How does one nanobody cover a helical surface that is part greasy and part charged? This site on an aspartyl-phosphate phosphatase Spo0E family protein from Bacillaceae sets methionine, isoleucine and tyrosine beside aspartate, asparagine and arginine. Burying nonpolar surface is generally favorable, while burying a polar group costs it its hydrogen bonds to water.

Target sequence: MTTGTSLEIQIEQLRKKMYHAYENNESYDHIIKISQKLDDLLNKLDNLKKTHKLNEKSGGRLYR

Starting nanobody: EVQLVESGGGVVQPGGSLRLSCAASGFRSPLHSMYWYRQAAGIERELIASILVDDLILYVDSVKGRFTISRDNSENTMYLQMNSLRAEDTGLYYCAKYEYYYDDSLGGYVSKIYWGQGTLVTVSS

Modelled complex:
């Protein structure tokens, strides 16, 4: 199961939302809120990747 | 240990310049968004500049064109170049970082904000 893939899709959708808000001069508070959520999701993905690598090392499988 | 350390504050004349630094250490995850706040006497801390995900940069109107935020990820250091300083820029300048992590004790994710100690900027006529 690839929980990281679903999270990666969410991250990219939110990244596009941030760029749209930025390009359209939306409020500072709104752009910051989106970026803070992106920070949270990016750190979550990084943690999942660390856990996934540990499990793959234990199971002996390389993932590309 | 997680630390943010500001430096570069001082006393300058109106129209002068200062360059602030914020050194970050001890974070478990990459530094994505980081922020500069300032606090004048009798006023709540206010956000003045942000460097966001993918290095998108935002400034509040009062500092646009005068302040420039930047970052050196190889040294985990954020900078604030302050030009054309005015008396109303006087205050304590703080850098800030949010960290999002899983807390085993709470059984969920938490968001925490880290502050530096502040560096004093005084613009005196």

All structures and outcomes here are computed predictions, untested in the lab. Numbering runs sequentially along each chain and follows no antibody scheme.

At the start, the nanobody's CDR2 covers target M18, Y19, Y22, Y28, I31 and I32. CDR1 sits by target S35 and D39, and CDR3 reaches target Q36, D40 and K44. Each design is built from and compared with the current lead, initially this starting sequence.

Y98H, in CDR3, leaves predicted affinity about the same. Histidine rests against target Q36 as tyrosine does, so a smaller ring seems adequate, although binder I57 loses a backbone hydrogen bond to target Y22. The substitution is not kept.

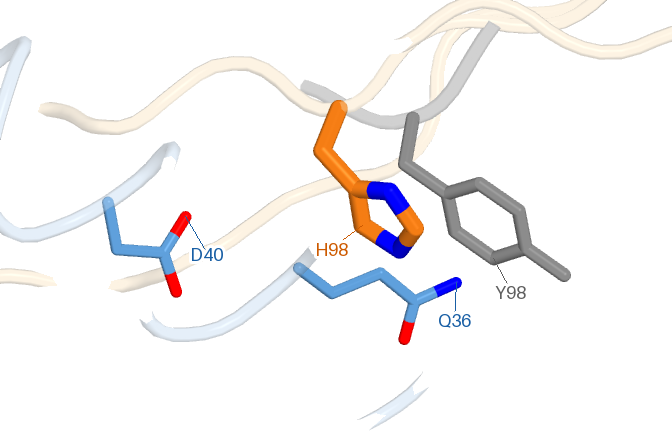
Y98H beside target Q36 and D40, with the old side chain in gray, the new one in orange and target residues in blue. Here and below, any dashes link polar atoms that lie close in one sampled model; some don't hold up in repeat predictions, and the text doesn't count them.

Pairing S33D in CDR1 with Y100E in CDR3 has a strongly negative predicted effect. In the current lead, binder S33 hydrogen-bonds to target S35 and D39, and binder Y100 lies against target D40. The variant cannot be placed reliably. Repulsion between the new carboxylates and those aspartates is plausible, but neither substitution can be blamed alone.

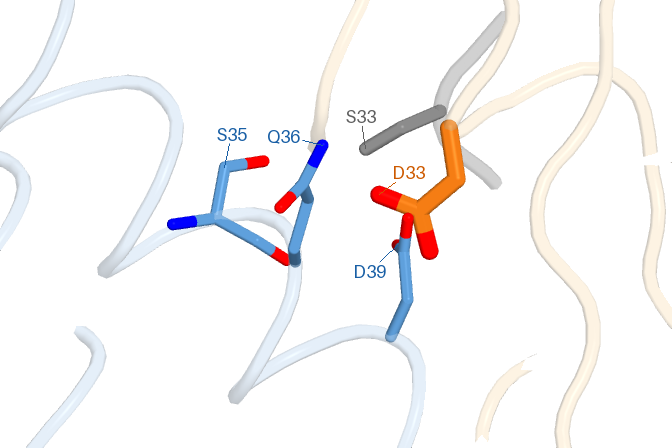
S33D near target S35, Q36 and D39, with the variant laid onto the current lead's pose.

With L58Y in CDR2 and Y98N in CDR3, predicted affinity is lower. Binder L58 had nestled among target Y22, Y28, I31 and I32, while binder Y98 met target Q36. The new binding geometry is uncertain, so crowding by the tyrosine and poor reach by the asparagine are only possibilities.

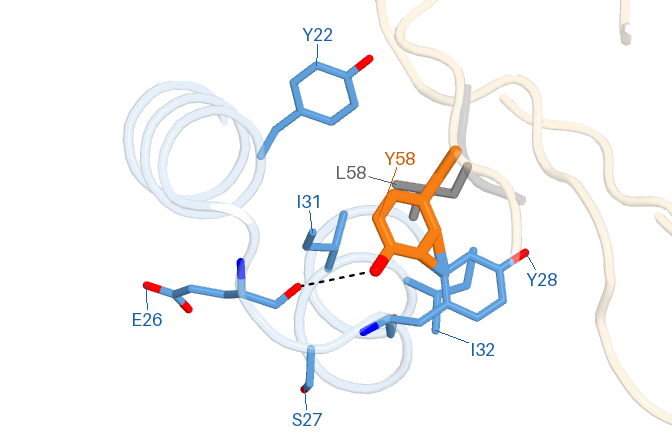
L58Y with nearby target residues, including Y22, Y28, I31 and I32.

Two CDR3 substitutions, Y100N and Y109W, together give higher predicted affinity. Asparagine preserves the contact with target D40, and its backbone gains a hydrogen bond to target N43. Tryptophan spreads across target N43, K44 and N47, where tyrosine met only K44, and binder Y98 picks up target D39. The broader ring, the new bond or both could be responsible. This design becomes the current lead.

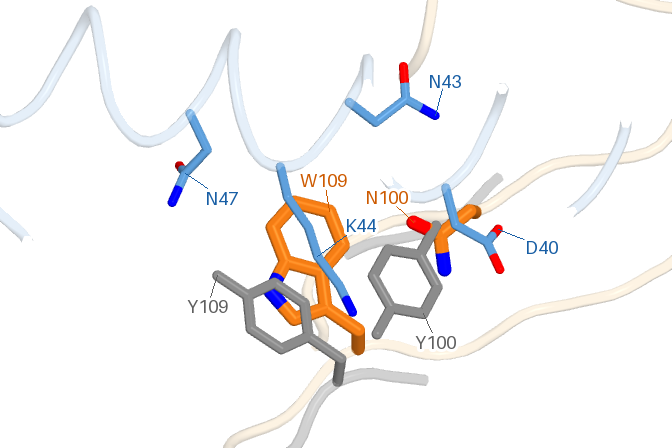
Y100N and Y109W alongside target D40, N43, K44 and N47.

Predicted affinity is much lower with L56T in CDR2. Leucine fits against target M18, Y19 and Y22, whereas the threonine variant yields no trustworthy arrangement. A shorter, more polar side chain probably cannot cover this hydrophobic patch.

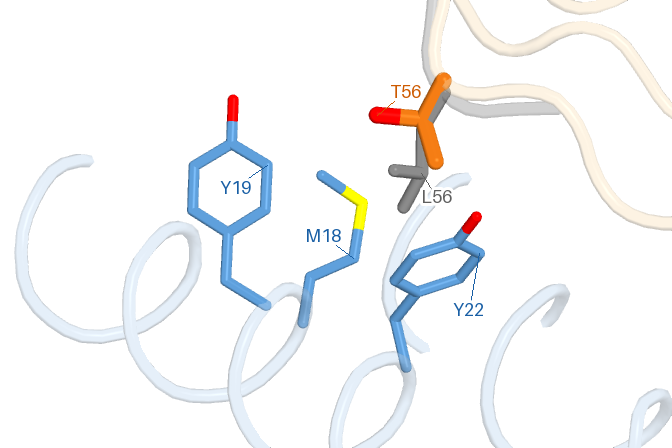
L56T by target M18, Y19 and Y22, with the variant overlaid on the current lead's pose.

In CDR1, Y35W has an essentially neutral predicted effect. Tyrosine touches target I32 and hydrogen-bonds to target Q36. Tryptophan leans on both, perhaps making up for the missing bond with extra surface. The current lead keeps its tyrosine.

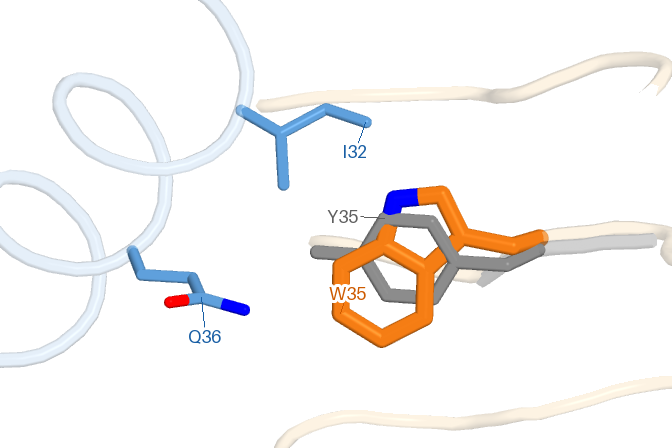
Y35W next to target I32 and Q36.

At the same position, Y35I lowers predicted affinity. Isoleucine only grazes target I32 and has no group to bond with target Q36, and binder Y98 loses a hydrogen bond to target D40. The branched side chain appears too short to bridge the gap.

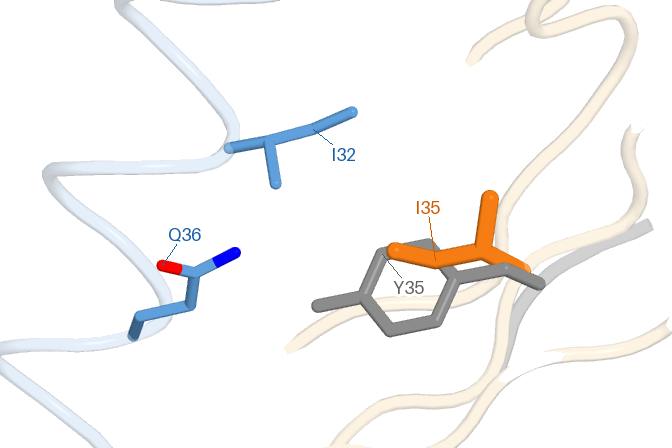
Y35I next to target I32 and Q36.

For Y35L, the predicted effect is negative. Leucine replaces tyrosine's contacts with nothing lasting, and binder Y98 parts from target D39. Taken together, the variants at binder position 35 suggest that an aromatic ring's reach matters more than hydrophobicity alone.

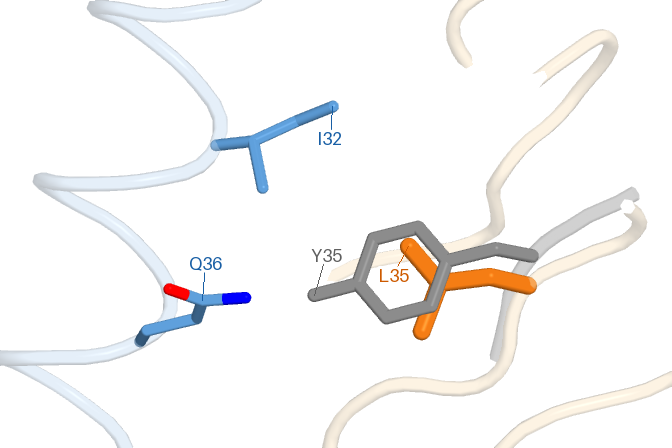
Y35L next to target I32 and Q36.

Back in CDR2, L58W makes predicted affinity much lower. In the current lead, leucine contacts target Y22 and I31, but tryptophan meets target Y28 instead. Binder L52 also loses target I32, though binder I57 regains its backbone bond to target Y22. The bulky indole seems to unsettle a closely fitted cluster.

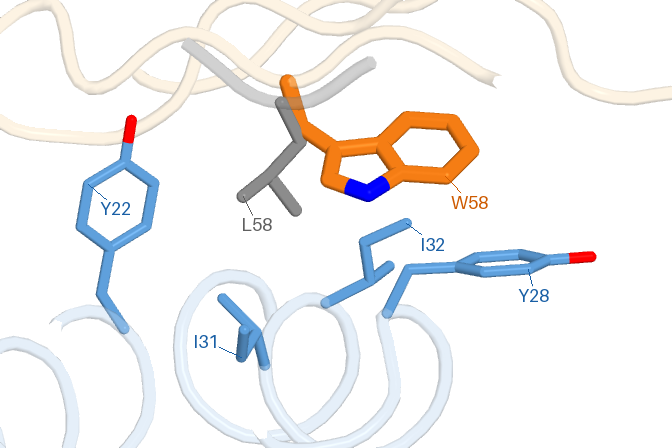
L58W among target Y22, Y28, I31 and I32.

The predicted effect of N100S, in CDR3, is positive. Asparagine simply lies against target D40, while serine hydrogen-bonds to both target D40 and N43 and retains the backbone bond to N43. Its compact hydroxyl may be better placed for these partners than the longer amide. N100S joins the current lead.

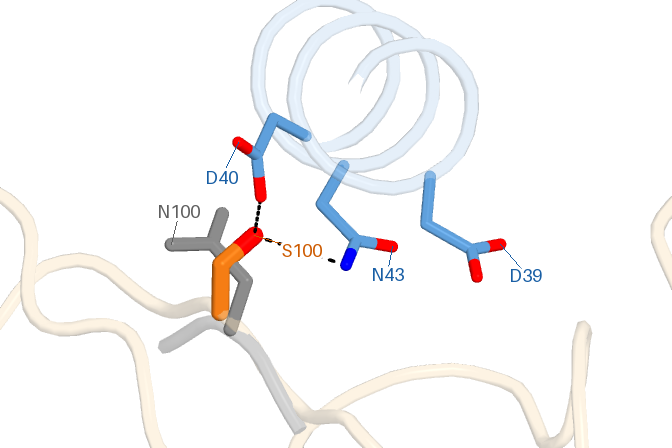
N100S with target D39, D40 and N43.

R28P, in CDR1, makes little difference to predicted affinity. Arginine has no persistent partner on the target, and proline just brushes target K50, as suits a peripheral position. Binder H32 moves its hydrogen bond from target D39 to N43, and the backbone of binder I57 bonds to target Y22, with no evident net benefit. Arginine stays.

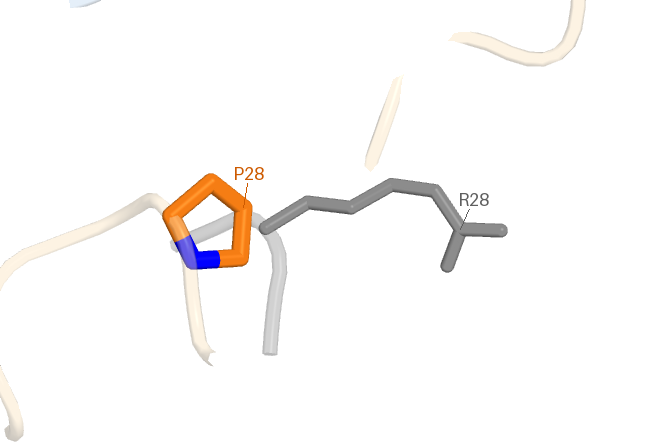
R28P, with no target residue near enough to be drawn.

Predicted affinity is lower for D54H in CDR2. Aspartate forms a salt bridge with target R15 and a hydrogen bond to target Y19. Histidine still touches R15 but makes neither interaction, which suggests that the negative charge is what suits this spot.

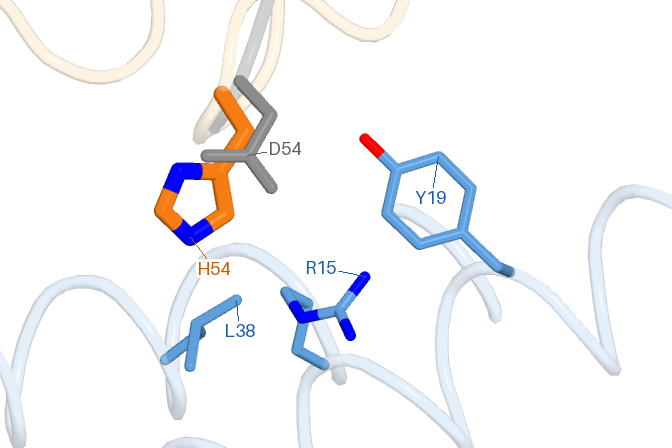
D54H near target R15, Y19 and L38.

With S33I in CDR1, predicted affinity is higher. Serine's hydrogen bonds to target S35 and D39 give way to close contact with target S35, Q36 and D39. Elsewhere, binder H32, L47 and Y98 lose touch with target L42, I32 and D39, respectively. Even polar residues offer carbon surface, and filling the space against them may outweigh these losses. S33I is carried forward.

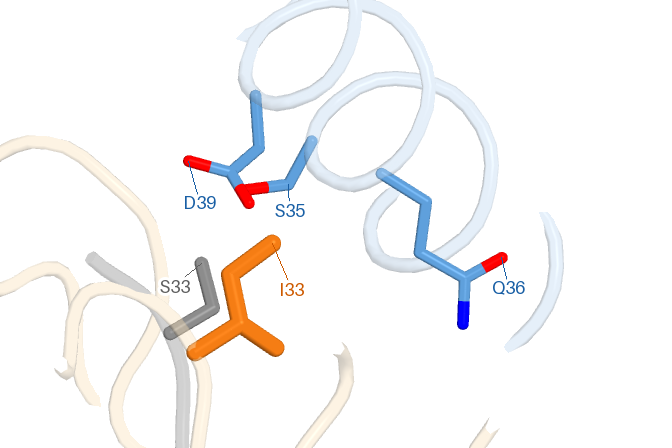
S33I against target S35, Q36 and D39.

S111H, in CDR3, is roughly neutral in its predicted effect. Serine hardly reaches target D40, whereas histidine presses against it and forms a hydrogen bond. The contacts do not explain why this brings no gain, and the current lead is unchanged.

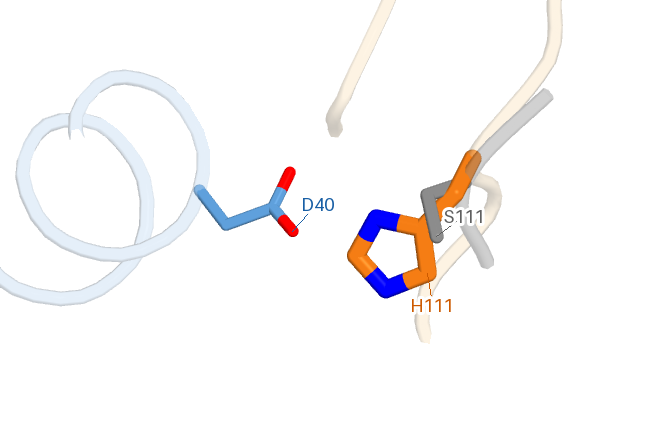
S111H beside target D40.

The CDR2 substitution L52Y has a strongly negative predicted effect. Leucine sits against target I32 and S35, while tyrosine shifts to target I31 and S35. Its neighbor, binder V53, loses both a backbone hydrogen bond to target S35 and contact with target D39, so the larger ring probably displaces the loop.

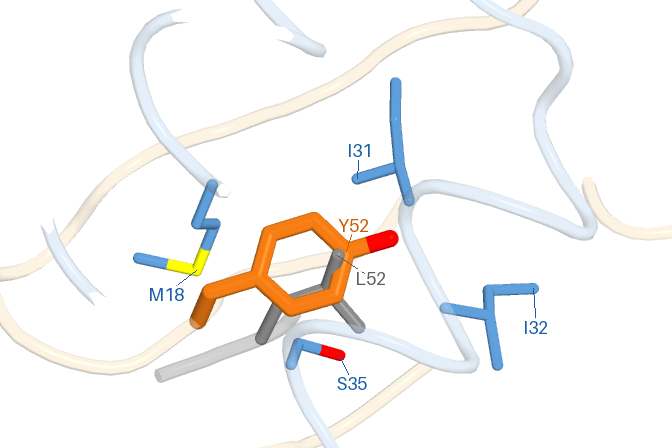
L52Y among target M18, I31, I32 and S35.

Predicted affinity holds about level with L58M in CDR2. Methionine keeps leucine's contacts with target Y22, Y28 and I31, loses target I32 and adds a backbone hydrogen bond to target Y28. A flexible chain apparently fits where tryptophan does not. Leucine is retained.

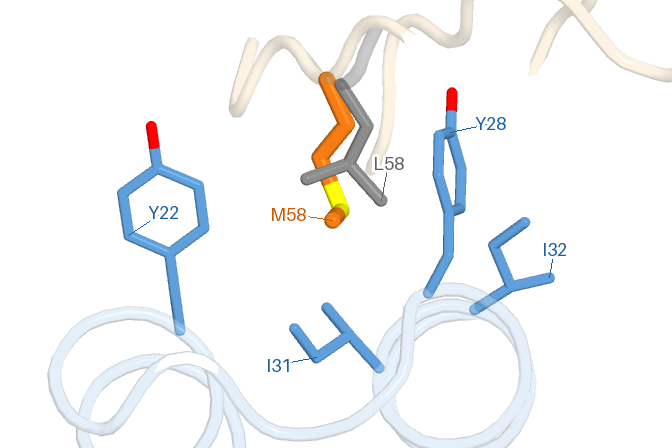
L58M among target Y22, Y28, I31 and I32.

The best design of the series carries S33I, Y100S (by way of asparagine) and Y109W. Its predicted affinity is much higher than that of the starting nanobody, and its interface is modelled with confidence.

Its sequence: EVQLVESGGGVVQPGGSLRLSCAASGFRSPLHIMYWYRQAAGIERELIASILVDDLILYVDSVKGRFTISRDNSENTMYLQMNSLRAEDTGLYYCAKYESYYDDSLGGWVSKIYWGQGTLVTVSS

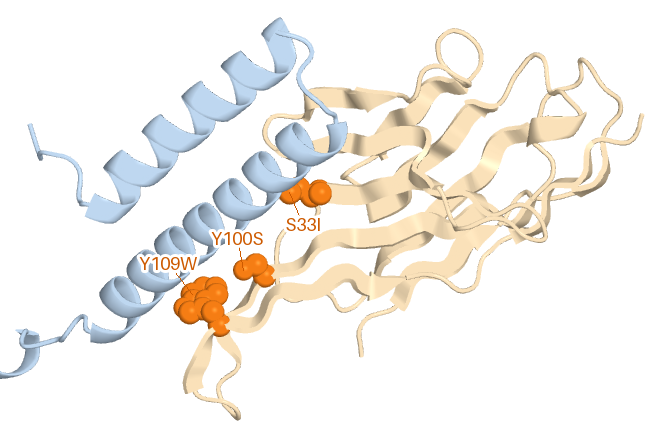
The whole final complex, with the target in pale blue, the binder in pale orange and the side chains that differ from the start as orange spheres.

On the hydrophobic part of this target, the predictions favor medium-sized nonpolar side chains in CDR2: leucine at binder positions 52 and 56, and leucine or methionine at 58. Beside them, binder V53 anchors its backbone to target S35, and binder D54 supplies a carboxylate for target R15 and Y19. In CDR1, they favor isoleucine at 33 and a long aromatic, tyrosine or tryptophan, at 35. In CDR3, they favor a small hydroxyl at 100 for target D40 and N43. Tryptophan at binder position 109 covers target N43, K44 and N47, though its contribution is never isolated.

The predictions argue against large rings at binder positions 52 and 58, a short polar residue at 56, branched aliphatic residues at 35 and loss of the acid at 54. They also disfavor placing acids together at binder positions 33 and 100, opposite target D39 and D40.